Side-chain swaps in an antibody Fv against a TF-B3 domain-containing protein

The target was a TF-B3 domain-containing protein from Crotonoideae: MKFEMLFRKKLTDTDVKYRMVVPMDNYRDAFQIPEGDFSEEIDVIDMDDDSVKKFNCSKRRKGHPKPVFCKGWISFVKEKHLVAGDEVTFYKEEDETGRIRIKVQSQKIQCLLFGVDLRDAVRNATYFRQQTK

The starting Fv, numbered sequentially along each chain, was: VH: DVQLQESGPSLVKPSQTLSLTCSVTGDSITRAYWSWIRKFPGNRLEYMGYVSYDGFTYYNPSLKSRISITRDTSKNQYYLDLNSVTTEDTATYYCANGGMEYWGQGTLVTVSA VL: DIVLTQSPATLSVTPGNSVSLSCRASQSVGDYLHWYQQKSHESPRLLIKYAKTRESGIPSRFRGRGRGTRFRLSINSVETEDFGMYFCQQKYNSHRTFGGGTKLEIK

This is the structural model for those sequences.
Amino acid sequence: MKFEMLFRKKLTDTDVKYRMVVPMDNYRDAFQIPEGDFSEEIDVIDMDDDSVKKFNCSKRRKGHPKPVFCKGWISFVKEKHLVAGDEVTFYKEEDETGRIRIKVQSQKIQCLLFGVDLRDAVRNATYFRQQTK
Amino acid sequence: DVQLQESGPSLVKPSQTLSLTCSVTGDSITRAYWSWIRKFPGNRLEYMGYVSYDGFTYYNPSLKSRISITRDTSKNQYYLDLNSVTTEDTATYYCANGGMEYWGQGTLVTVSA
Amino acid sequence: DIVLTQSPATLSVTPGNSVSLSCRASQSVGDYLHWYQQKSHESPRLLIKYAKTRESGIPSRFRGRGRGTRFRLSINSVETEDFGMYFCQQKYNSHRTFGGGTKLEIK
């Protein structure tokens, strides 16, 4: 089984709220996208649970020279509770049947204060309110 | 939440086919990979294989000549067939989702004359 | 095939003490190494994914570490509910190999 990293990205505020810019030059080969303007649905497997997600990949010439994931991507961000500063890594895998699979691994970046992960504390605002004098 | 339940016979005679069903509730089997795993006496776990969200299969090479994993998307079920069983196939059989966070309760299948 | 070797096979501990369980891979699996607990008459329970990340609901006394070929699961201040089998598993490839297991038992 061949396993190739396509890109790794630290998510920006825009990436988690609106759309993620795909930071790679060879995206057409990786996602099998034809030349020109496009809007294509890409199957992406979540490496956490092997569920399939469907990200719409599109390119706009002005303002966005590289493609973006928008539809499906934002749903994934909400499902995984991703925030700015978290990372995603995309892989291309050729499985045993010769099929090409696109996979994503999401990774939450820990931030500790007094032994407590700040991202958990922010998501659970009750904890911080209980600690405030 | 995803729930999985194994069903099938608890006793199979040598040389017969062991056939099990996994019934999945809480998600469509077309949205993930789905696995079969077995546990032998002595607590050894063996990954048997999977069926993908789009119907392709992977089989453990040690079982490849005897195993078949199939599915019925209209029933939201997937199946294990293991041919030509011997007493060495006595095990507890589990179905699980692709990430193996959700497991069935397991079903003990004994292969005995 | 990627072979996972767990040691020790059996680990006897008095509750309240801490233990460390080892898992060694025959080739690099990056961080695609997971830990499961299985108690008698129960299904396996995912404890740690990606070598270090605790699954939701898993107590903080369980900590994973490692990358590549050498991995450890630590249990600080073992509780009576922790006794049972512990398995490592790789998801680096479709074979999804399990280790042979470590039995954690009361001393």
């Amino acid at each position: 089984m061949k396993f190739e990293m396509l890109f790794r990205k630290k998510l920006t505020d825009t990436d988690v709220k609106y759309r993620m810019v795909v930071p790679m030059d060879n995206y057409r080969d990786a996602f099998q996208i034809p030349e020109g303007d496009f809007s294509e649905e890409i199957d992406v497997i979540d490496m956490d649970d092997d569920s399939v997600k469907k990200f719409n990949c599109s390119k706009r010439r002005k303002g966005h020279p590289k493609p973006v994931f928008c539809k499906g991507w934002i749903s994934f961000v909400k499902e995984k509770h991703l925030v700015a500063g978290d990372e995603v890594t995309f892989y291309k895998e050729e499985d045993e049947t010769g099929r090409i699979r696109i996979k994503v691994q999401s990774q939450k970046i820990q931030c500790l204060l007094f032994g407590v992960d700040l991202r958990d504390a922010v998501r659970n605002a009750t904890y911080f309110r209980q600690q405030t004098k | 939440d995803v729930q999985l339940q194994e069903s099938g016979p608890s006793l199979v005679k040598p040389s017969q086919t062991l056939s099990l069903t996994c019934s999945v509730t809480g998600d469509s089997i077309t949205r993930a990979y789905w696995s079969w795993i077995r546990k032998f006496p002595g607590n050894r776990l063996e990954y048997m294989g999977y069926v993908s969200y789009d119907g392709f299969t992977y089989y453990n090479p040690s079982l490849k000549s005897r195993i078949s994993i199939t599915r019925d998307t209209s029933k939201n079920q997937y199946y294990l067939d293991l041919n030509s069983v011997t007493t060495e196939d006595t095990a507890t059989y589990y179905c699980a989702n692709g990430g193996m966070e959700y497991w069935g309760q397991g079903t003990l299948v004994t292969v005995s004359a | 095939d990627i072979v996972l070797t767990q040691s020790p096979a059996t680990l006897s501990v008095t509750p309240g003490n801490s233990v460390s369980l080892s898992c060694r891979a025959s080739q690099s699996v990056g961080d695609y190494l997971h830990w499961y607990q299985q108690k008698s008459h129960e299904s396996p329970r995912l404890l740690i994914k990606y070598a270090k990340t605790r699954e939701s609901g898993i107590p903080s006394r369980f900590r994973g570490r490692g990358r590549g070929t050498r991995f450890r699961l630590s249990i600080n201040s073992v509780e009576t509910e922790d006794f049972g089998m512990y398995f490592c598993q790789q998801k680096y490839n479709s074979h999804r190999t399990f280790g042979g297991g470590t039995k954690l038992e009361i001393k």

All structures and outcomes here were predicted by computation, and none was measured experimentally.

With VL Y32S, predicted association with the target deteriorated sharply. In CDR-L1, Tyr32 had rested against target Phe3 and Met47 and hydrogen-bonded to target Tyr91 and Gln105. The variant could not be placed reliably, perhaps because serine was too small to cover that hydrophobic patch. The starting Fv remained the template, the best design so far.

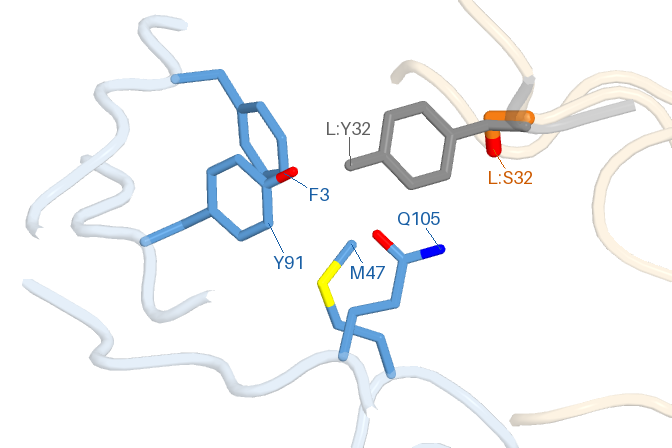
VL Y32S beside target Phe3, Met47, Tyr91 and Gln105, with the old side chain gray, the new one orange and target residues blue. These views use one predicted model apiece and draw its polar contacts as dashes; some don't hold up in repeat predictions, and the text doesn't count them.

All told, the VH D54T variant was predicted to bind much more weakly. Asp54 in CDR-H2 had formed salt bridges with target Arg99 and Arg101. Threonine offered these arginines no countercharge, a likely reason that no dependable binding arrangement emerged.

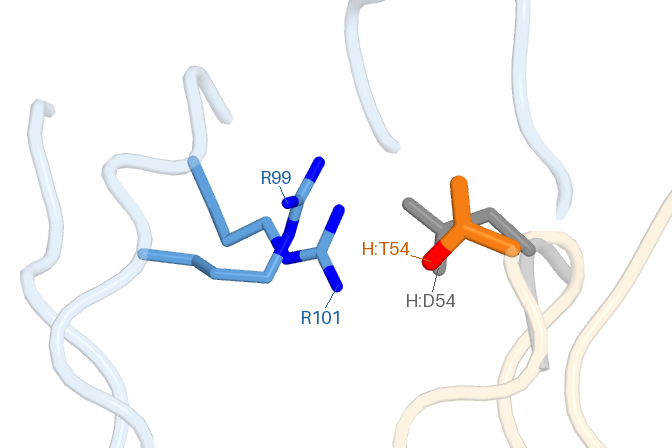
VH D54T with target Arg99 and Arg101.

For modelled binding, VH F56N was highly detrimental. The Phe56 ring in CDR-H2 had lain against target Arg99, whereas with asparagine the Fv's position was uncertain. A small polar amide probably made a poor partner for the arginine's long hydrocarbon stem.

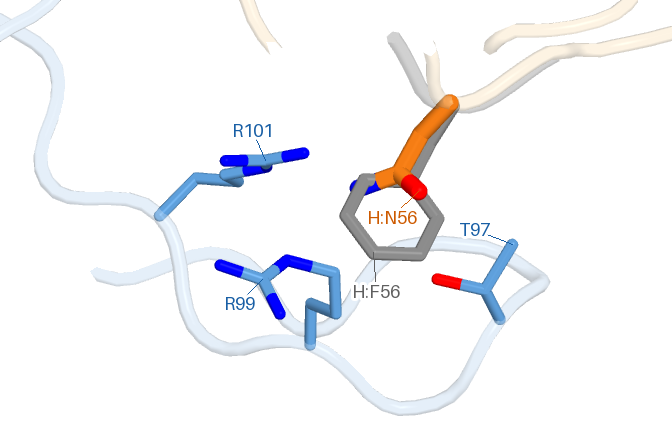
VH F56N with target Thr97, Arg99 and Arg101.

Introducing VH A32L brought a steep decline in predicted binding. Ala32 in CDR-H1 had fitted against target Ser51, between Fv residues that hydrogen-bonded to the target's backbone. Leucine gave no trustworthy complex, suggesting that its bulk kept the backbones apart.

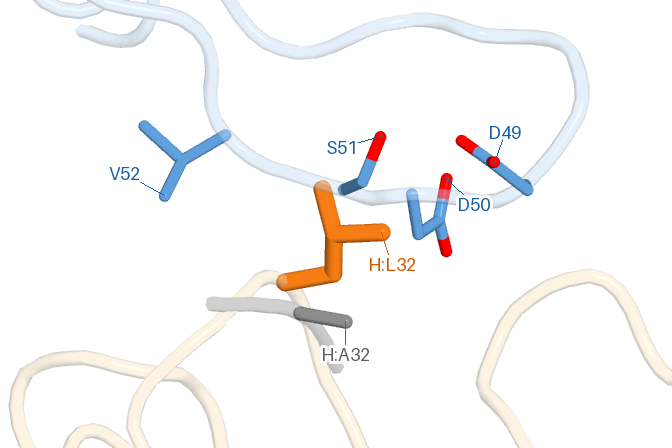
VH A32L with target Asp49, Asp50, Ser51 and Val52.

When VH S52T was made, the computed outcome was an improvement. Ser52 in CDR-H2 had only grazed target Arg101, but threonine hydrogen-bonded to it, perhaps because its extra methyl oriented the hydroxyl. This came despite costs elsewhere: VL Tyr32 left target Phe3, VL Ser94 lost its bond to target Glu96, and VL Arg96 neared the like-charged target Lys103. The variant became the template.

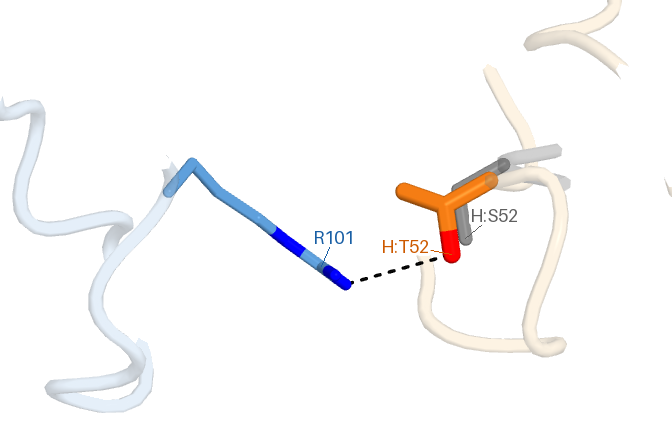
VH S52T with target Arg101.

With VH M100L in place, predicted binding was stronger than for the template. Neither side chain at this CDR-H3 position touched the target consistently, so the effect was presumably indirect. VH Tyr33 gained a hydrogen bond to target Arg101, while VL Tyr32 lost its bond to target Gln105 and VL Tyr50 stopped packing against target Asp48. These shifts did not clearly explain the gain. The swap was carried forward.

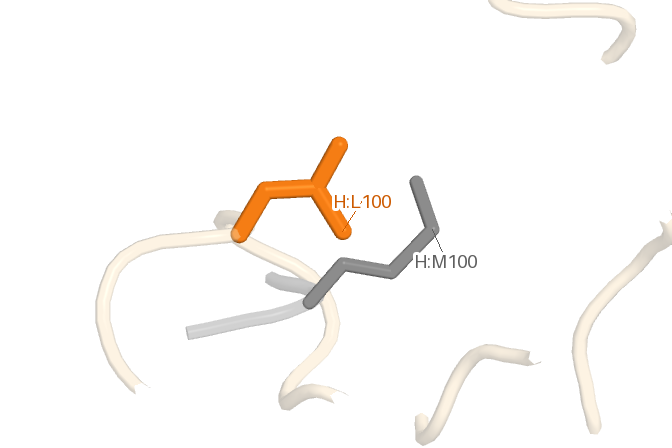
VH M100L, with no target residue close enough to be drawn.

With VH E101K, modelled association seemed to hold steady. Glu101 in CDR-H3 had sat near target Asp49, negative beside negative. Lysine removed that pairing but found no lasting partner. VL Tyr50 regained its packing against target Asp48, and VH Tyr33 lost its bond to target Arg101, so gains and losses may have cancelled. The template was unchanged.

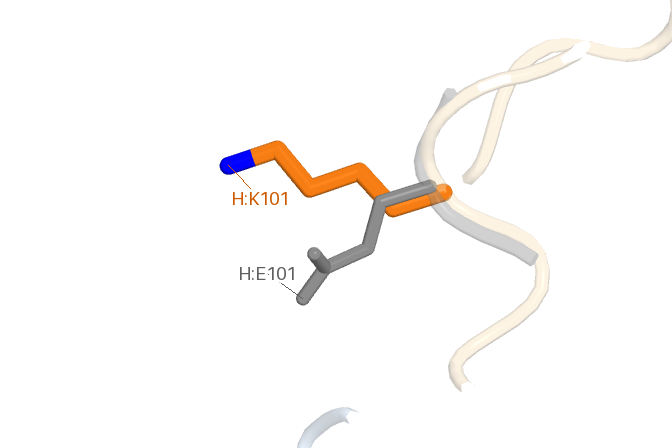
VH E101K, with no target residue close enough to be drawn.

The VH E101Q variant was predicted to bind more strongly. In place of the glutamate's like-charge pairing, glutamine lay against target Asp49 and hydrogen-bonded to the backbone of target Asp48. Since lysine had also removed the negative charge without benefit, the amide's fit to this loop probably mattered. This variant became the template.

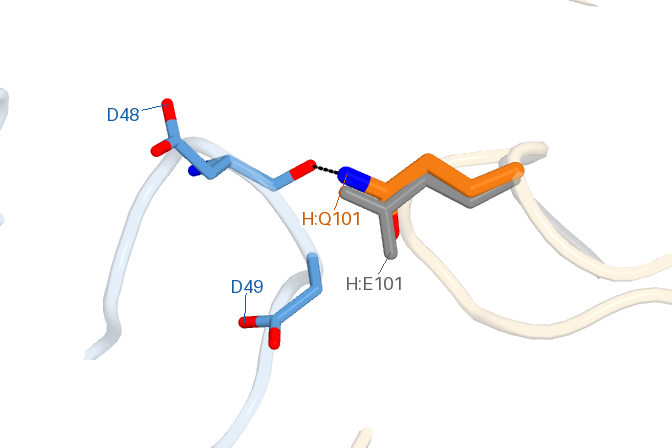
VH E101Q with target Asp48 and Asp49.

For predicted binding, VH G98R was very damaging. Gly98 in CDR-H3 had just brushed target Asp49 and Asp50, and arginine yielded no reliable complex. Its charge might have suited those acids, but there may have been no room for it, or the loop may have needed glycine's flexibility.

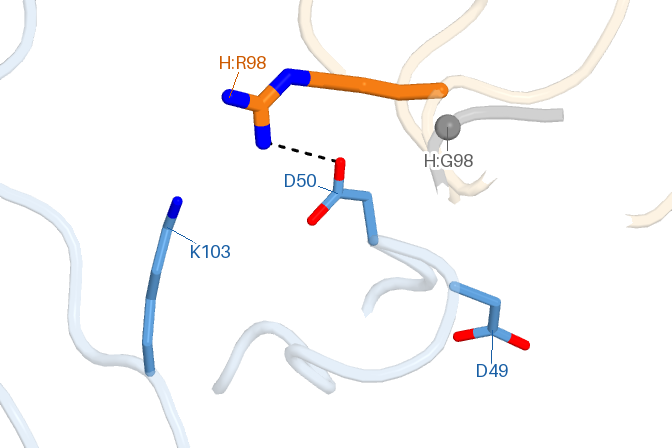
VH G98R with target Asp49, Asp50 and Lys103.

Introducing VH F56I produced essentially no shift in computed binding. Isoleucine leaned on target Arg99 as phenylalanine had, suggesting that nonpolar surface was enough and an aromatic ring was optional. The template kept Phe56.

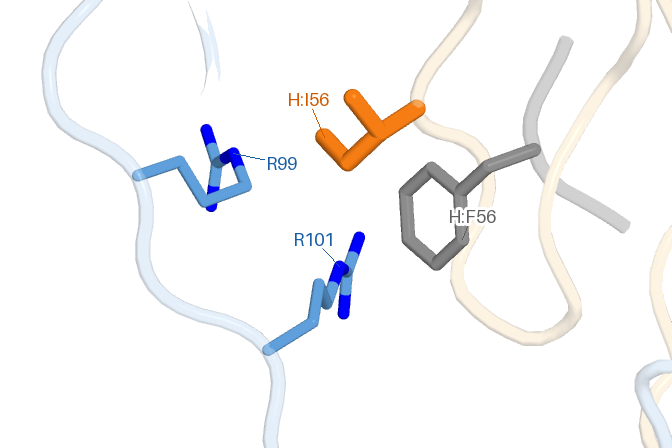
VH F56I with target Arg99 and Arg101.

After VH N97D, the predicted outcome was a large decline. Asn97 in CDR-H3 had made only glancing contact with target Asp49. Aspartate had nearly the same shape but added a negative charge beside an acidic loop, and repulsion could explain why the variant found no convincing placement.

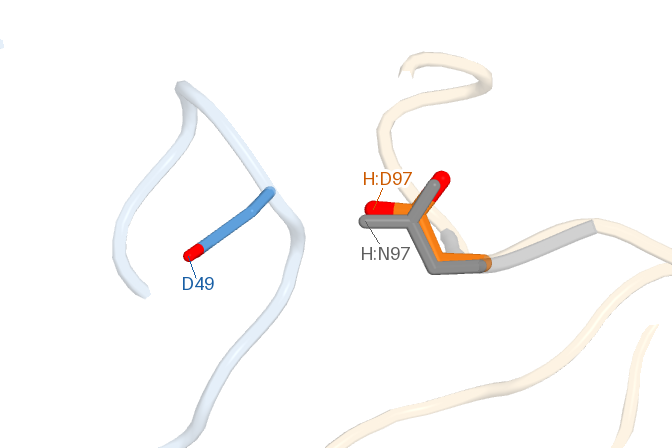
VH N97D with target Asp49.

With VL S56P in place, modelled binding was about the same as for the template. Neither serine nor proline held a contact with the target from this CDR-L2 position, so there was apparently little to gain or lose. The swap was not kept.

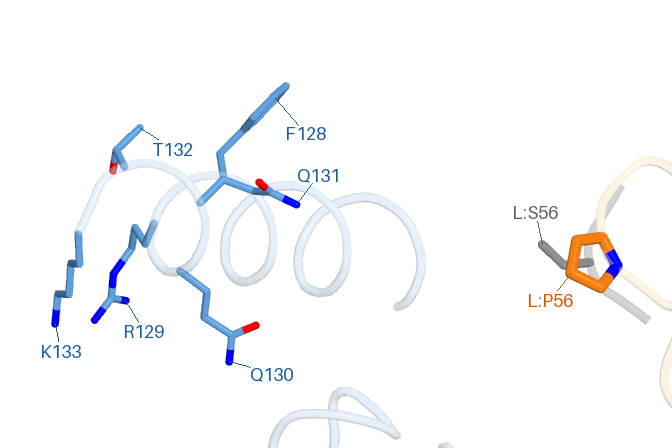
VL S56P with the target stretch from Phe128 to Lys133.

With VH R31F, predicted association deteriorated. Arginine and phenylalanine made the same backbone-to-backbone hydrogen bond from CDR-H1 to target Val52, so the contacts did not explain the decline. Possibly a positive charge was useful near this acidic stretch of the target. Arg31 stayed.

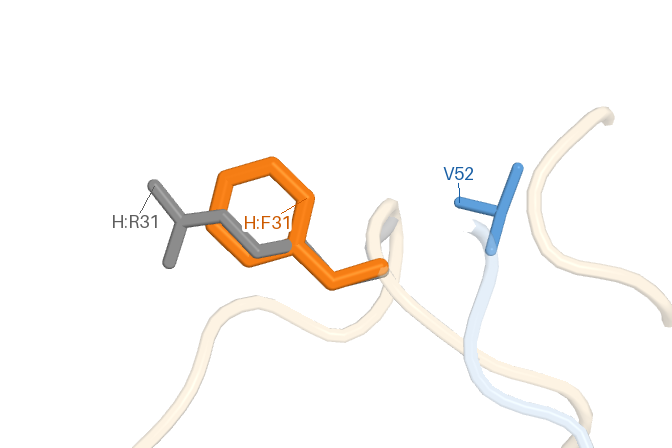
VH R31F with target Val52.

Overall, the VL R96Q variant was expected to bind far more weakly. Arg96 in CDR-L3 had formed a salt bridge with target Asp50 while sitting near target Lys103. With neutral glutamine the complex was poorly defined, implying that the salt bridge was worth more than any relief from repulsion.

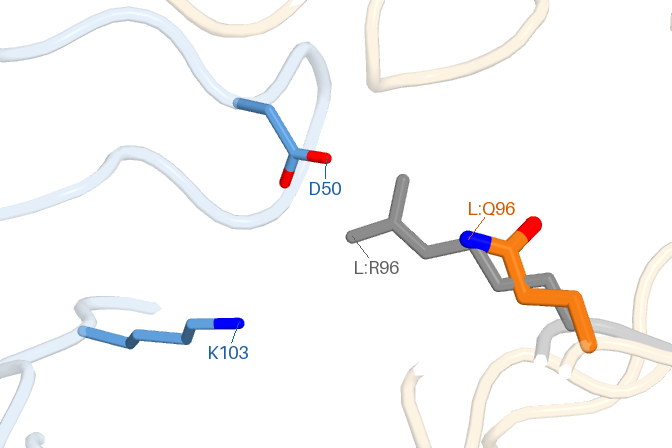
VL R96Q with target Asp50 and Lys103.

For computed binding, VH F56Q was strongly detrimental. Glutamine still lay against target Arg99, so contact alone did not account for the drop. With both amides faring badly and isoleucine matching phenylalanine, the position appeared to need a hydrophobic side chain.

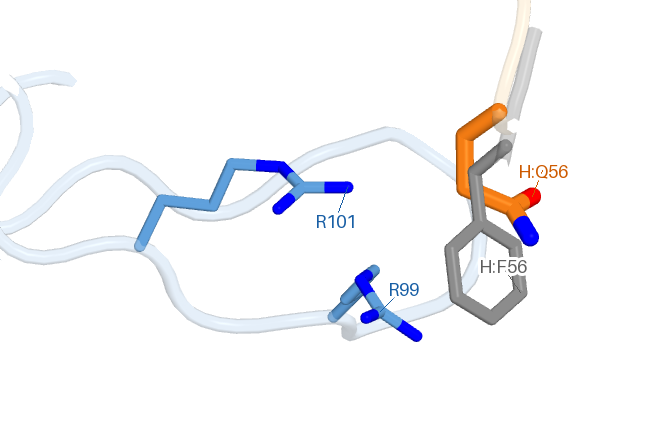
VH F56Q with target Arg99 and Arg101.

Introducing VH Y33T led to a large fall in predicted binding. Tyr33 in CDR-H1 had packed against target Ile45 and Asp50, paired its backbone with that of Asp50, and hydrogen-bonded to target Arg101. The variant lacked a dependable placement, probably because threonine could neither replace the ring's surface nor reach the arginine.

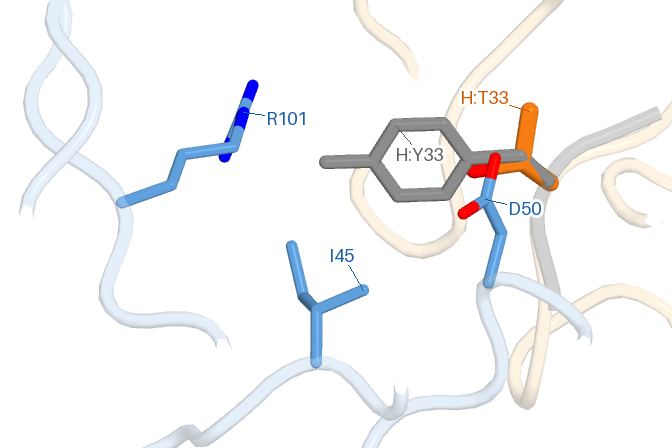
VH Y33T with target Ile45, Asp50 and Arg101.

When VL Y32L was made, the modelled outcome was an improvement. Like the template's tyrosine, leucine packed against target Phe3 and Met47, though it gave up the hydrogen bond to target Tyr91. The Fv shifted on the target, with VL Asp31 now bonding to target Gln105 and VL Tyr92 resting against target Phe3. Set beside the serine result, this suggested that hydrophobic bulk mattered more here than a hydroxyl. The swap was kept.

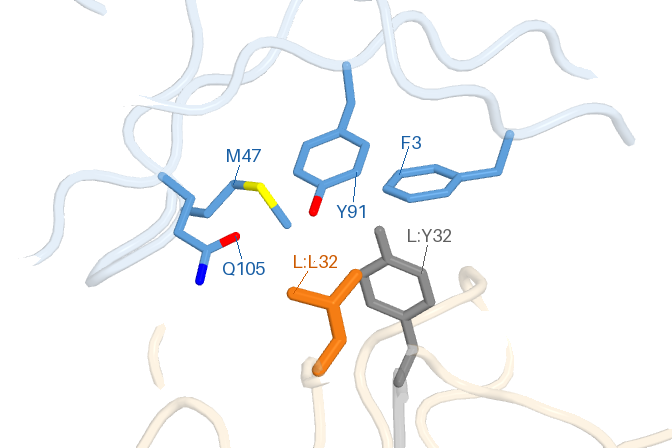
VL Y32L with target Phe3, Met47, Tyr91 and Gln105.

The best design combined VH S52T/M100L/E101Q with VL Y32L. It had a confidently modelled interface and was predicted to bind far better than the starting Fv: VH: DVQLQESGPSLVKPSQTLSLTCSVTGDSITRAYWSWIRKFPGNRLEYMGYVTYDGFTYYNPSLKSRISITRDTSKNQYYLDLNSVTTEDTATYYCANGGLQYWGQGTLVTVSA VL: DIVLTQSPATLSVTPGNSVSLSCRASQSVGDLLHWYQQKSHESPRLLIKYAKTRESGIPSRFRGRGRGTRFRLSINSVETEDFGMYFCQQKYNSHRTFGGGTKLEIK

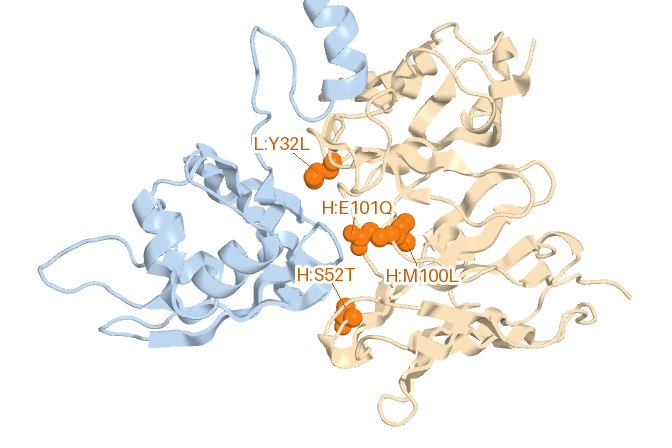
The whole final complex, with the target pale blue, the Fv pale orange and side chains that differ from the start as orange spheres.

The predictions favored a binder that met the target's acidic Asp48 to Asp50 stretch with positive charges and hydrogen bonds. In the final model, VL Arg96 and Lys91 paired with target Asp50, and VL Lys49 and Tyr50 with target Asp48. VH Arg31, Tyr33 and Gly99 bonded backbone to backbone with target Val52, Asp50 and Asp49, respectively. The target's basic patch called for an acid at VH 54, paired with Arg101, and a hydrophobic side chain at VH 56, against Arg99. Target Ile45 was covered by VH Tyr33 and Tyr53, and target Phe3 and Met47 were best served by leucine at VL 32.

The predictions also favored threonine at VH 52, leucine at VH 100 and glutamine at VH 101, although none held a steady target contact in the final model. They argued against bulky replacements at VH 32 and 98, an acid at VH 97, amides at VH 56, phenylalanine at VH 31, small polar residues at VH 33 or VL 32, and neutralizing VH Asp54 or VL Arg96.